# Fitting an antibody to a hydrophobic face with a polar rim

This site, on a target known here simply as a regulatory protein, poses a mixed chemical problem. Leucine, valine and tryptophan side chains form a greasy face, bordered by glutamine, serine and glycine-rich loops. A binder has to cover the nonpolar surface without depriving the nearby polar groups of hydrogen bonds.

Target sequence: MKKNANPAATVAAWNSAYPAGTEVNYRSHRHATPKRTRTTTEAQVLGGHTAVVWLAGVSGCVALSHCEPA

Starting antibody Fv: VH: QVHLEESGGGLVKPGGSLRLSCVASGFNFSDYILSWIRQAPGKGLEWLSYIFDEGIVFSNADSMKGRFTISRDNARSSLYLQVHSLRVEDTAVYYCAREDFDEEHNSRFILHWGQGTLVTVSS VL: QSALTQPPSASGTPGQRVTISCSGSSSINDDDFIHWYQQLPGTAPKLLIYSNNKRPSGVPDRFSGSRSGTSASLAISGLRSEDEADYYCAAPDHDSQATVFGTGTKVTVL

Computed backbone of the complex, before any changes:
């Protein structure tokens, strides 16, 4: 997983492709059943180290690596 | 060394207002979620609200129904909580906190707490 | 609003193992992770355990956390007098889309 090398580039690539409101399949952890939802924000870098996004119906932010565009 | 220092507490009469401040140092302030938590004397912790750099604000307490406003000033590395229409039950120590994130588990938690500022609401 | 329920108190003698439960409401599910905070008398809380069972740097390994279903547990092995404090669990609260703290447990060392 190469997210850790350049989270700003990950965020830029996502935001250039996917506006807020984009539908995603979200998994809370590796074997979770995917939840179909949508982003409510653009992606952002949290703490200088993690790409994150906010989702409808999900408490708090989630790692972008746990979201797949639908 | 991460440091969070709250100020602006004090004695205020019911119906009054205060602006609580938290000055942060030792980290890149704009990169982090900041939050306010309070604790009434002899009581447990109550999470009030958090804010992220893009102005994303979440509030969870019914007691905040338009009476409390969270904001931040990244240029001054400062977090604020404006409290209005204060009631006796708002008496508490108010803590500033910096949240961190566990990417593996998609979980937010509080790694760093300030030492708190006391608000006493009394006639 | 939902709260995480903890026993109000727990006690032990030095060297004993003490456990503290944290029981969720319907607001907590398999997607959520539980955190634990220690508050020594007269001080601010500090992080003890995050994401169910992870210890931040500087927390002794005699503190451990576990999770089963909607319930979580903090264990203190080898109890010491300096462990006398209030302990709070915390988790996301999906009703408010924020964080909720448990009711708190006062640990007394006898």
């Amino acid at each position: 997983m190469k997210k850790n090398a350049n989270p700003a580039a990950t965020v830029a690539a996502w935001n250039s492709a996917y506006p807020a409101g984009t539908e995603v399949n979200y998994r809370s952890h590796r074997h979770a059943t995917p939840k179909r939802t949508r982003t409510t924000t653009e992606a952002q870098v949290l703490g200088g180290h993690t790409a994150v996004v906010w989702l409808a119906g999900v408490s708090g932010c989630v790692a972008l690596s746990h979201c797949e565009p639908a | 060394q991460v440091h969070l220092e709250e100020s602006g507490g004090g004695l205020v009469k019911p119906g009054g207002s205060l602006r609580l401040s938290c000055v942060a140092s030792g980290f890149n302030f704009s990169d982090y979620i900041l939050s306010w938590i309070r604790q009434a004397p002899g009581k447990g912790l109550e999470w009030l609200s958090y804010i992220f750099d893009e102005g994303i604000v979440f509030s969870n307490a019914d007691s905040m129904k338009g009476r409390f406003t969270i904001s931040r000033d990244n240029a001054r590395s400062s977090l604020y909580l404006q409290v209005h229409s204060l009631r006796v039950e708002d008496t508490a120590v108010y803590y500033c906190a910096r949240e961190d994130f566990d990417e593996e588990h998609n979980s937010r938690f509080i790694l760093h707490w300030g030492q708190g500022t006391l608000v006493t609401v009394s006639s | 609003q939902s709260a995480l329920t903890q026993p109000p108190s727990a006690s032990g003698t030095p060297g004993q193992r003490v456990t503290i439960s944290c029981s969720g409401s319907s607001s907590i599910n398999d997607d959520d992770f539980i955190h634990w905070y220690q508050q020594l008398p007269g001080t601010a809380p500090k992080l003890l355990i995050y994401s169910n069972n992870k210890r931040p740097s500087g927390v002794p390994d005699r503190f451990s956390g576990s999770r089963s279903g909607t319930s979580a547990s903090l264990a203190i092995s080898g109890l010491r007098s300096e462990d006398e404090a209030d302990y709070y669990c915390a988790a996301p609260d999906h009703d408010s889309q924020a964080t909720v703290f448990g009711t708190g447990t006062k640990v007394t060392v006898l």

Binder residues carry HC or LC for the heavy or light chain and are numbered sequentially along each; unprefixed residues are the target's. At the outset, CDR-H1 and CDR-H2 cover Leu46, Gly47 and Trp54, CDR-H3 reaches from Leu46 to His66, and the light chain meets Ser28 and Ser59. Each candidate is made from and compared with the template, the best design so far. All structures and outcomes are computed, and none has been confirmed by experiment.

## Candidate 1

In silico, HC p.Glu103Tyr with LC p.Asp30His and p.His94Phe should sharply lower affinity for the target. In the template, HC Glu103 forms a salt bridge with Lys3 and hydrogen-bonds to Ser65, while LC Asp30 grazes His29 and LC His94 rests on Ser59. Tyrosine cannot keep the charge pair, which may contribute, but the variant cannot be placed reliably enough to tell.

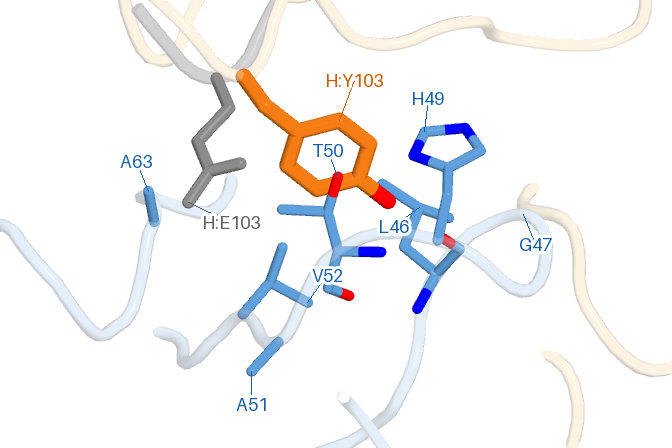
HC p.Glu103Tyr is laid onto the template's pose near Thr50 and Ala63, with the old side chain gray, the new one orange and target residues blue. These views use one predicted model apiece and draw its polar contacts as dashes; the text goes by what most predictions agree on, which may be fewer bonds.

## Candidate 2

Basically, the set HC p.Ile33Leu, p.Asp100Ser and p.Arg108Lys pushes predicted binding steeply upward. HC Leu33 keeps the contact with Leu46 and also reaches Trp54. HC Ser100 makes no lasting contact where aspartate brushed His49, and HC Lys108 lies against Gly60 where arginine met Cys61. Better hydrophobic cover and a new hydrogen bond from HC Asn106 to Tyr26 may outweigh the bonds HC Glu103 loses to Ser65 and His66. This becomes the template.

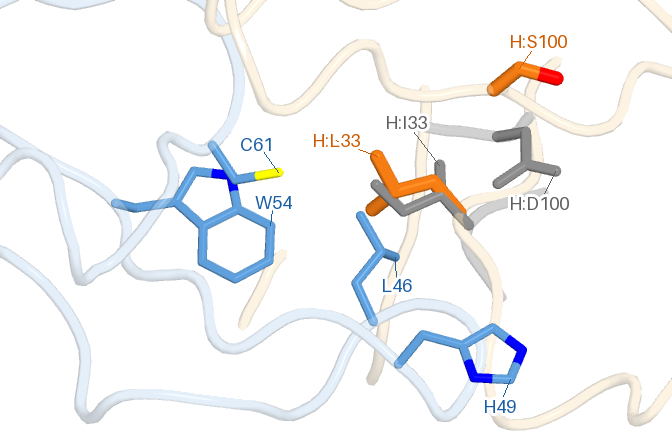
HC p.Ile33Leu and p.Asp100Ser appear with Leu46, His49, Trp54 and Cys61.

## Candidate 3

When HC p.Glu54Lys, p.Asn106Gln and p.Lys108Gln are modeled, the complex is strongly destabilized. The template's HC Asn106 hydrogen-bonds to Tyr26, His66 and the backbone of Ser28 and Ala63, a network that a longer amide might disturb. HC Lys108 touches Gly60, and HC Glu54 has no steady partner. With no dependable geometry for the variant, the cause stays open.

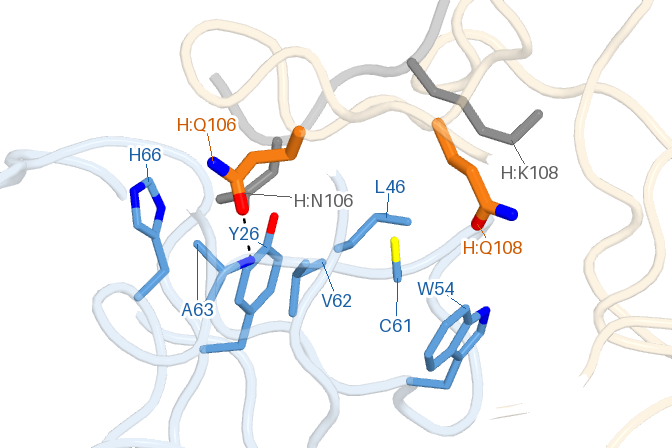
HC p.Asn106Gln and p.Lys108Gln appear with Tyr26, Cys61, Ala63 and His66.

## Candidate 4

In the variant with HC p.Tyr32Gln and p.Phe101Val plus LC p.Gln97Phe, predicted binding is much weaker than in the template. HC Phe101 normally spreads over Leu46, Thr50, Val52, Cys61 and Val62, a patch that valine is probably too small to cover. HC Tyr32, against Gly47, and LC Gln97, skimming the Ser59 loop, change too, and no trustworthy complex emerges to separate the effects.

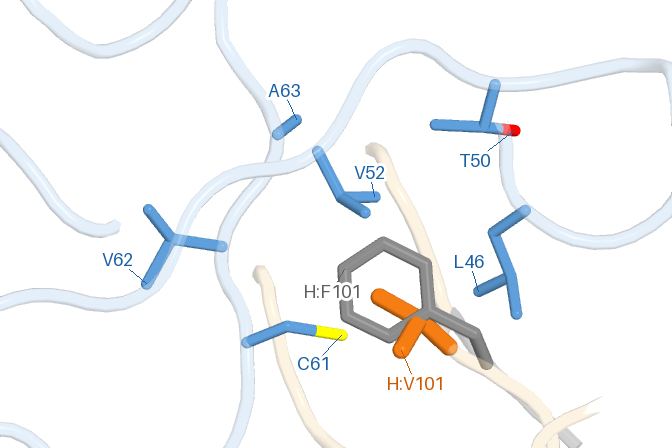
HC p.Phe101Val is shown with Leu46, Thr50, Val52 and Cys61.

## Candidate 5

The HC p.Leu33Tyr, p.Phe58Leu and p.Phe101Leu form is expected to grip the target far less tightly. All three positions serve the hydrophobic face: HC Leu33 spans Leu46 and Trp54, HC Phe58 leans on Trp54, and HC Phe101 covers the Val52 patch. The replacements remain largely nonpolar, so shape may be the trouble, although their placement is uncertain.

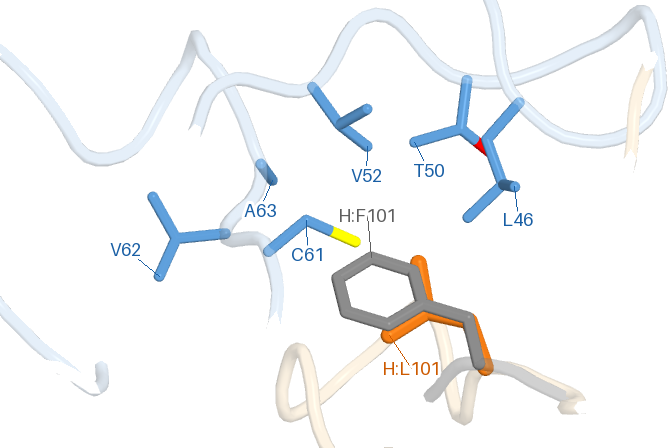
HC p.Phe101Leu is laid onto the template's pose beside Leu46, Val52 and Val62.

## Candidate 6

Together, LC p.Asp31Gly, p.His94Ser and p.Gln97His are a large predicted loss for binding. LC Ser94 only skims Val58 and Ser59, where histidine sat closely and bonded to the Ser59 backbone. LC Ala98 also loses its backbone bond to Ser59, while LC position 31 stays marginal at Ser28. LC His97 gains contact with Ser59 and a bond to the Val58 backbone, apparently too little to compensate.

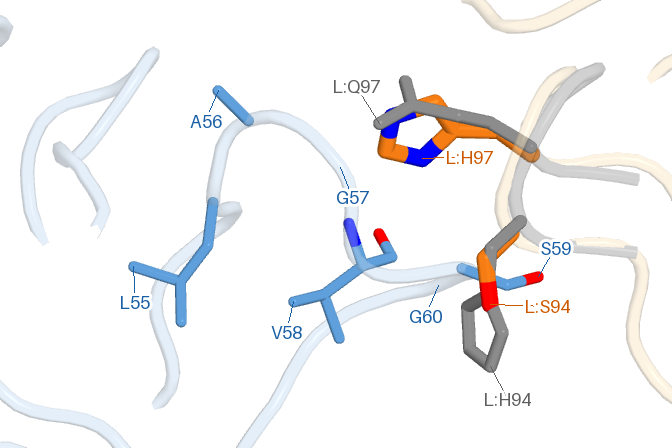
LC p.Gln97His and p.His94Ser appear along the loop from Leu55 to Gly60.

## Candidate 7

In silico, HC p.Leu33Ile, p.Phe52Thr and p.Asp53Pro should raise affinity. HC Thr52 keeps Trp54 but gives up Gln44 and Leu46, which HC Pro53 now covers; the aspartate it replaces only grazed Gln44. Proline offers nonpolar surface and may stiffen the loop, perhaps offsetting the contacts HC Ile56 loses. The restored HC Ile33 touches both Leu46 and Trp54, so that reach does not require leucine. These mutations are carried forward.

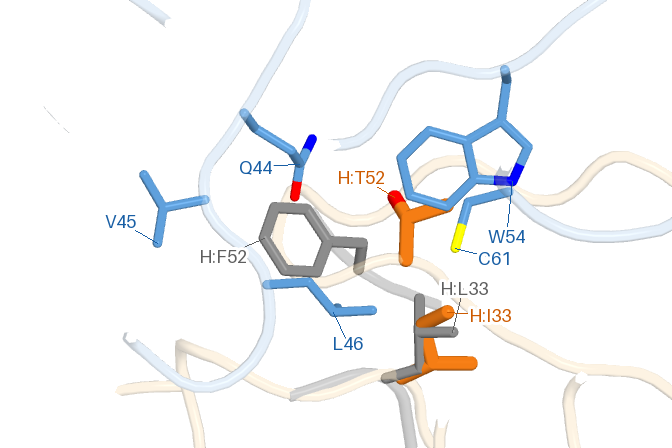
HC p.Leu33Ile and p.Phe52Thr are shown with Gln44, Leu46 and Trp54.

## Candidate 8

Combining HC p.Glu54Lys, p.Asn106Gln and p.Lys108Gln with LC p.His94Pro pushes computed binding upward. Gln44 gains hydrogen bonds from HC Thr52 and the backbone of HC Lys54. HC Gln108 stays on Gly60 and adds a bond to the Cys61 backbone. These gains may pay for HC Gln106 keeping only Ala63 and His66 as partners, and for LC Pro94 releasing Val58 and Ser59.

The same heavy-chain mutations fare badly in candidate 3, so context matters: the difference could lie in the remodeled template, LC Pro94 or both. This is the new template.

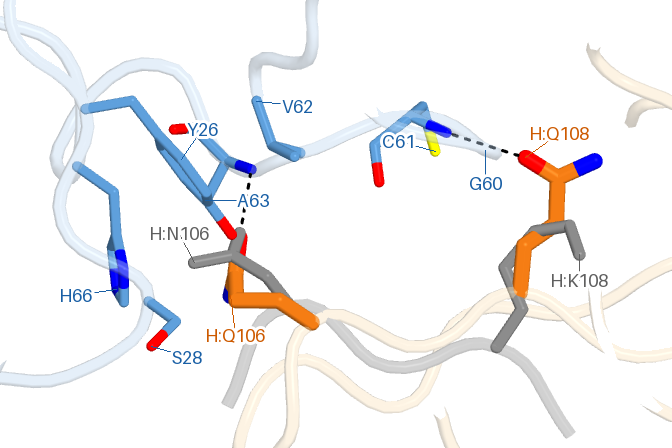
HC p.Asn106Gln and p.Lys108Gln are shown with Gly60, Cys61, Ala63 and His66.

## Candidate 9

When HC p.Asp31Asn and p.Phe58Tyr are modeled with LC p.Ser96Leu, the complex is destabilized. HC Asn31 preserves the backbone bond to Gly47, and HC Tyr58 still meets Trp54. LC Leu96, however, loses serine's backbone bond to Ser59, and LC Gln97 loses its bond to Gly60. A looser hold on that loop is a plausible cause, though HC Tyr50 also eases off Trp54.

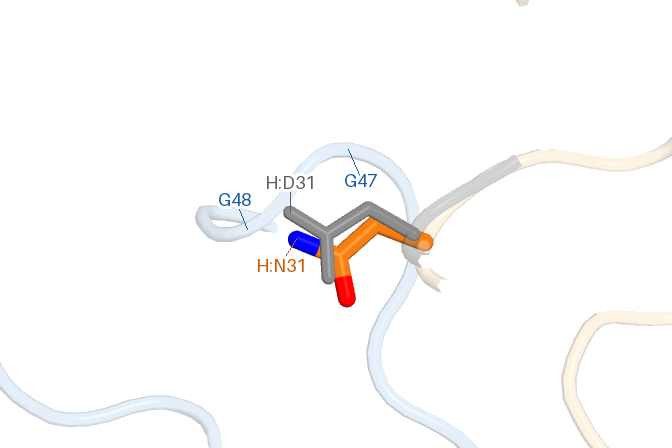
HC p.Asp31Asn appears beside Gly47 and Gly48.

## Candidate 10

With HC p.Asp31Pro and p.Ile33Leu plus LC p.Gln97Tyr, the modeled association is weaker than in the template. Both heavy-chain positions keep their partners. LC Gln97 bonds to the backbone of Val58 and Gly60 in the template, whereas tyrosine merely rests against Val58. A flexible amide probably suits these exposed peptide groups better than a bulky ring.

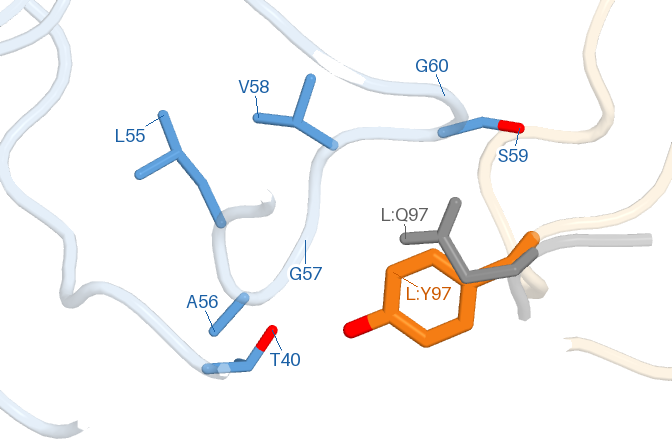
LC p.Gln97Tyr is shown with Val58, Ser59 and Gly60.

## Candidate 11

The form carrying HC p.Thr52Glu and p.Ile56Val with LC p.Asp31Ser is predicted to hold the target less tightly. HC Glu52 retains Gln44 and Trp54, and HC Val56 retains Thr41, but the shorter LC Ser31 no longer bonds to Ser28. Hydrogen bonds from HC Lys54 to Gln44 and LC Gln97 to Gly60 also disappear, suggesting a cost spread around the rim.

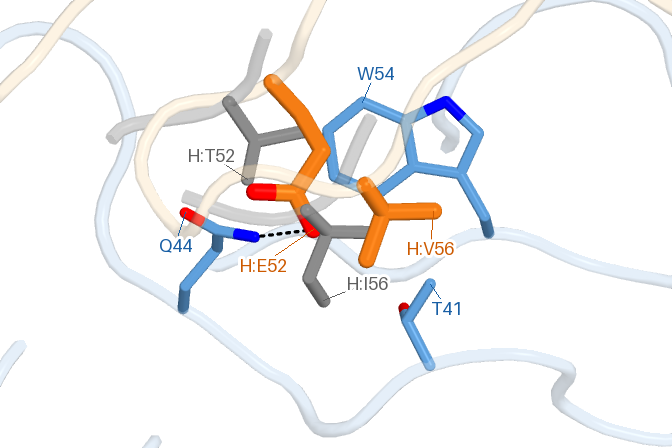
HC p.Thr52Glu and p.Ile56Val appear with Thr41, Gln44 and Trp54.

## Candidate 12

HC p.Tyr50Asp and p.Phe101Ile with LC p.Asp93Trp and p.Ala98Leu amount to a large computed loss for binding. The template's HC Tyr50 both lies against Trp54 and hydrogen-bonds to it. Aspartate would put a charge by that ring, while isoleucine removes the aromatic cover from the Val52 patch. Both light-chain mutations add bulk near Ser59. Any of these could matter, since no reliable arrangement is found.

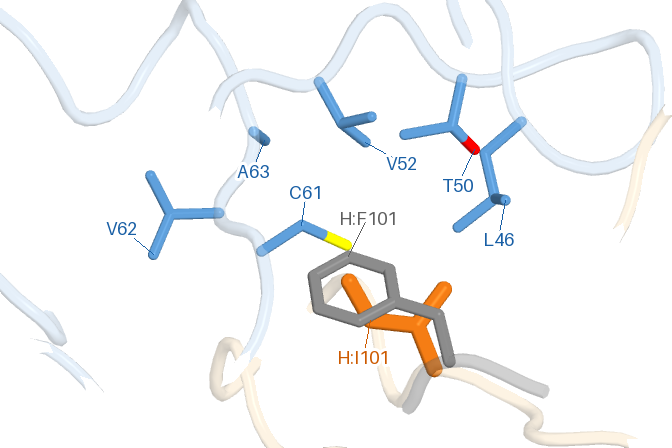
HC p.Phe101Ile is shown with Leu46, Val52, Cys61 and Val62.

## Candidate 13

In silico, HC p.Tyr32Gln and p.Pro53Trp with LC p.Gln97Met should greatly lower affinity. HC Trp53 extends beyond Leu46 to Gln44 and Val45, but Gln44 loses its bonds to HC Thr52 and HC Lys54. HC Gln32 has only a glancing hold on Gly47, and LC Met97 lacks the amide that suited the Val58 and Gly60 backbone. Extra nonpolar contact seems a poor exchange for these hydrogen bonds.

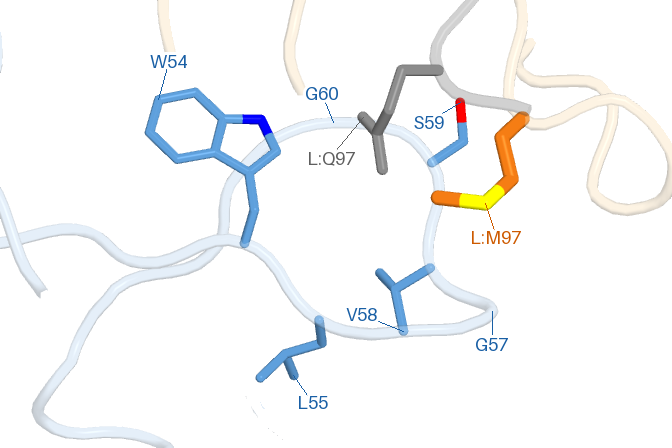
LC p.Gln97Met appears with Leu55, Val58, Ser59 and Gly60.

## Candidate 14

Basically, HC p.Tyr32Gln, p.Ile56Asn and p.Gln106His leave predicted binding about where it is. HC His106 trades the Ala63 backbone bond for bonds to Tyr26 and His66, and HC Asn56 keeps Thr41 while bonding to Gln44. Meanwhile HC Gln32 loosens at Gly47, HC Pro53 leaves Leu46, and LC Gln97 loses Gly60. Gains and losses appear to cancel, and the template stays.

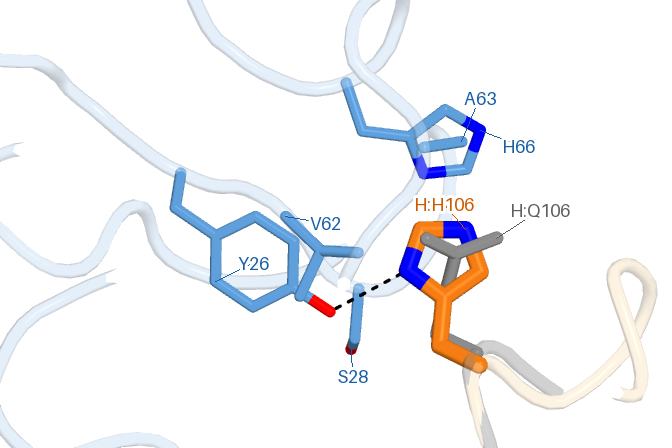
HC p.Gln106His is shown with Tyr26, Val62, Ala63 and His66.

## Candidate 15

When HC p.Phe58Met and p.Phe101Tyr are modeled with LC p.Gln97Gly, the complex is severely destabilized. HC Met58 still touches Trp54. HC Tyr101 gains a bond to the Cys61 backbone but loses Val62, and LC Gly97, having no side chain, lets go of the Ser59 loop. That release may explain the result, though a hydroxyl in a largely nonpolar patch could also be costly.

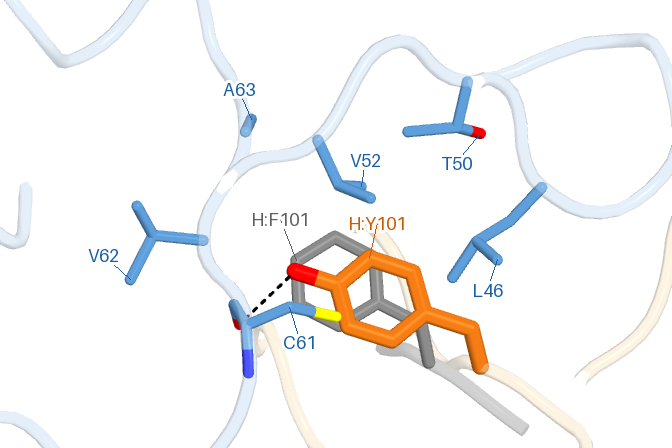
HC p.Phe101Tyr appears with Leu46, Val52, Cys61 and Val62.

## Candidate 16

In the variant with HC p.Phe58Tyr and p.Phe101Thr plus LC p.Asp31Glu, computed binding is about as strong as in the template. This is surprising: although HC Tyr58 keeps Trp54, HC Thr101 leaves the hydrophobic patch and LC Glu31 loses Ser28. Instead, Met1 settles against HC Thr101 and makes backbone bonds with HC Asp102 and HC Glu103. That may compensate, but chain ends are often mobile, so I would be cautious about relying on it. The template is unchanged.

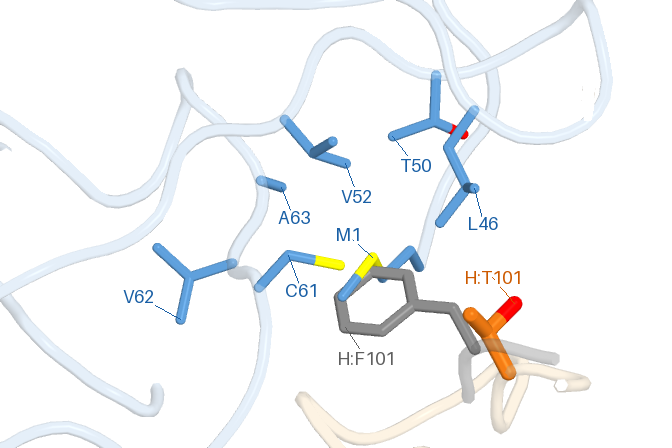
HC p.Phe101Thr is shown with Met1, Leu46, Val52 and Cys61.

## Candidate 17

The form with HC p.Phe58Arg and p.Gln106Met plus LC p.Pro92Gln is expected to grip much less tightly. HC Arg58 keeps Trp54 and adds a bond to Thr40, while HC Met106 lies along Val62, Ala63 and His66 without glutamine's bond to the Ala63 backbone. LC Gln92 still meets Ser59, but LC Gln97 loses both Ser59 and Gly60. Lost backbone bonds again offer a possible explanation.

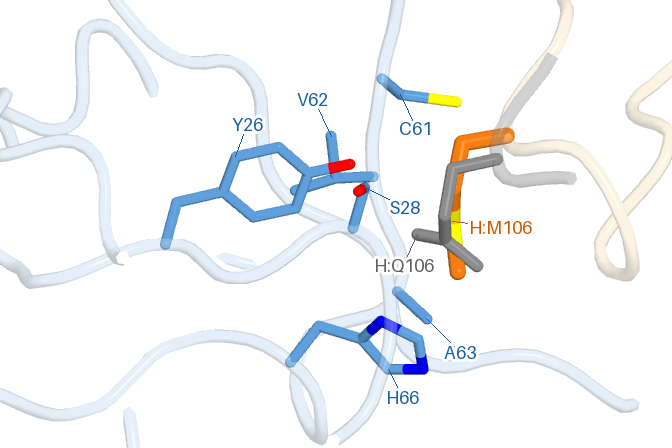
HC p.Gln106Met appears with Val62, Ala63 and His66.

## The resulting design

The best design is candidate 8, predicted to bind far better than the start. It carries HC p.Phe52Thr, p.Asp53Pro, p.Glu54Lys, p.Asp100Ser, p.Asn106Gln and p.Arg108Gln, together with LC p.His94Pro.

Final sequence: VH: QVHLEESGGGLVKPGGSLRLSCVASGFNFSDYILSWIRQAPGKGLEWLSYITPKGIVFSNADSMKGRFTISRDNARSSLYLQVHSLRVEDTAVYYCARESFDEEHQSQFILHWGQGTLVTVSS VL: QSALTQPPSASGTPGQRVTISCSGSSSINDDDFIHWYQQLPGTAPKLLIYSNNKRPSGVPDRFSGSRSGTSASLAISGLRSEDEADYYCAAPDPDSQATVFGTGTKVTVL

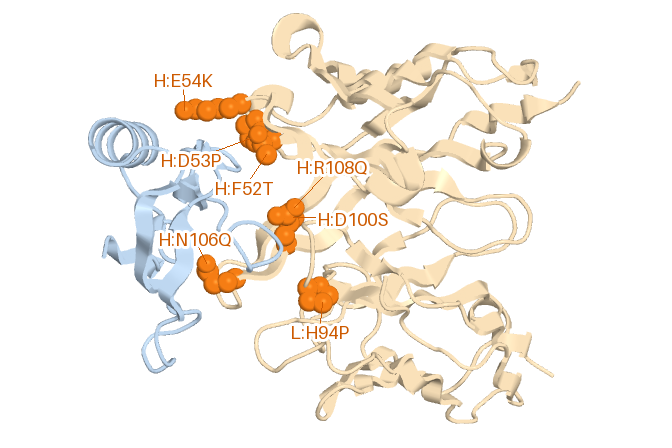
The whole final complex shows the target in pale blue, the binder in pale orange and side chains that differ from the start as orange spheres.

## What this target wants

Because mutations always come in groups, preferences at single positions are inferences. The predictions favor nonpolar cover for Leu46 and Trp54, supplied by aliphatic HC Ile33, compact HC Pro53 and the rings of HC Tyr50 and HC Phe58. HC Phe101 is the best-supported choice over Val52: every candidate replacing it falls sharply, except the threonine variant that recruits Met1.

Around the rim, the predictions favor well-placed hydrogen bonds, many of them to backbone. HC Thr52 and the HC Lys54 backbone hold Gln44, the backbone at HC position 31 pairs with Gly47, and LC Asp31 reaches Ser28. HC positions 106 and 108 suit polar side chains such as glutamine, with histidine apparently tolerated at 106. LC Ser96 and LC Gln97 secure the loop from Val58 to Gly60, and every candidate replacing that glutamine fares worse.

The changes to avoid, on these predictions, are those that strip aromatic cover from the center or trade the rim's hydrogen bonds for hydrophobic bulk.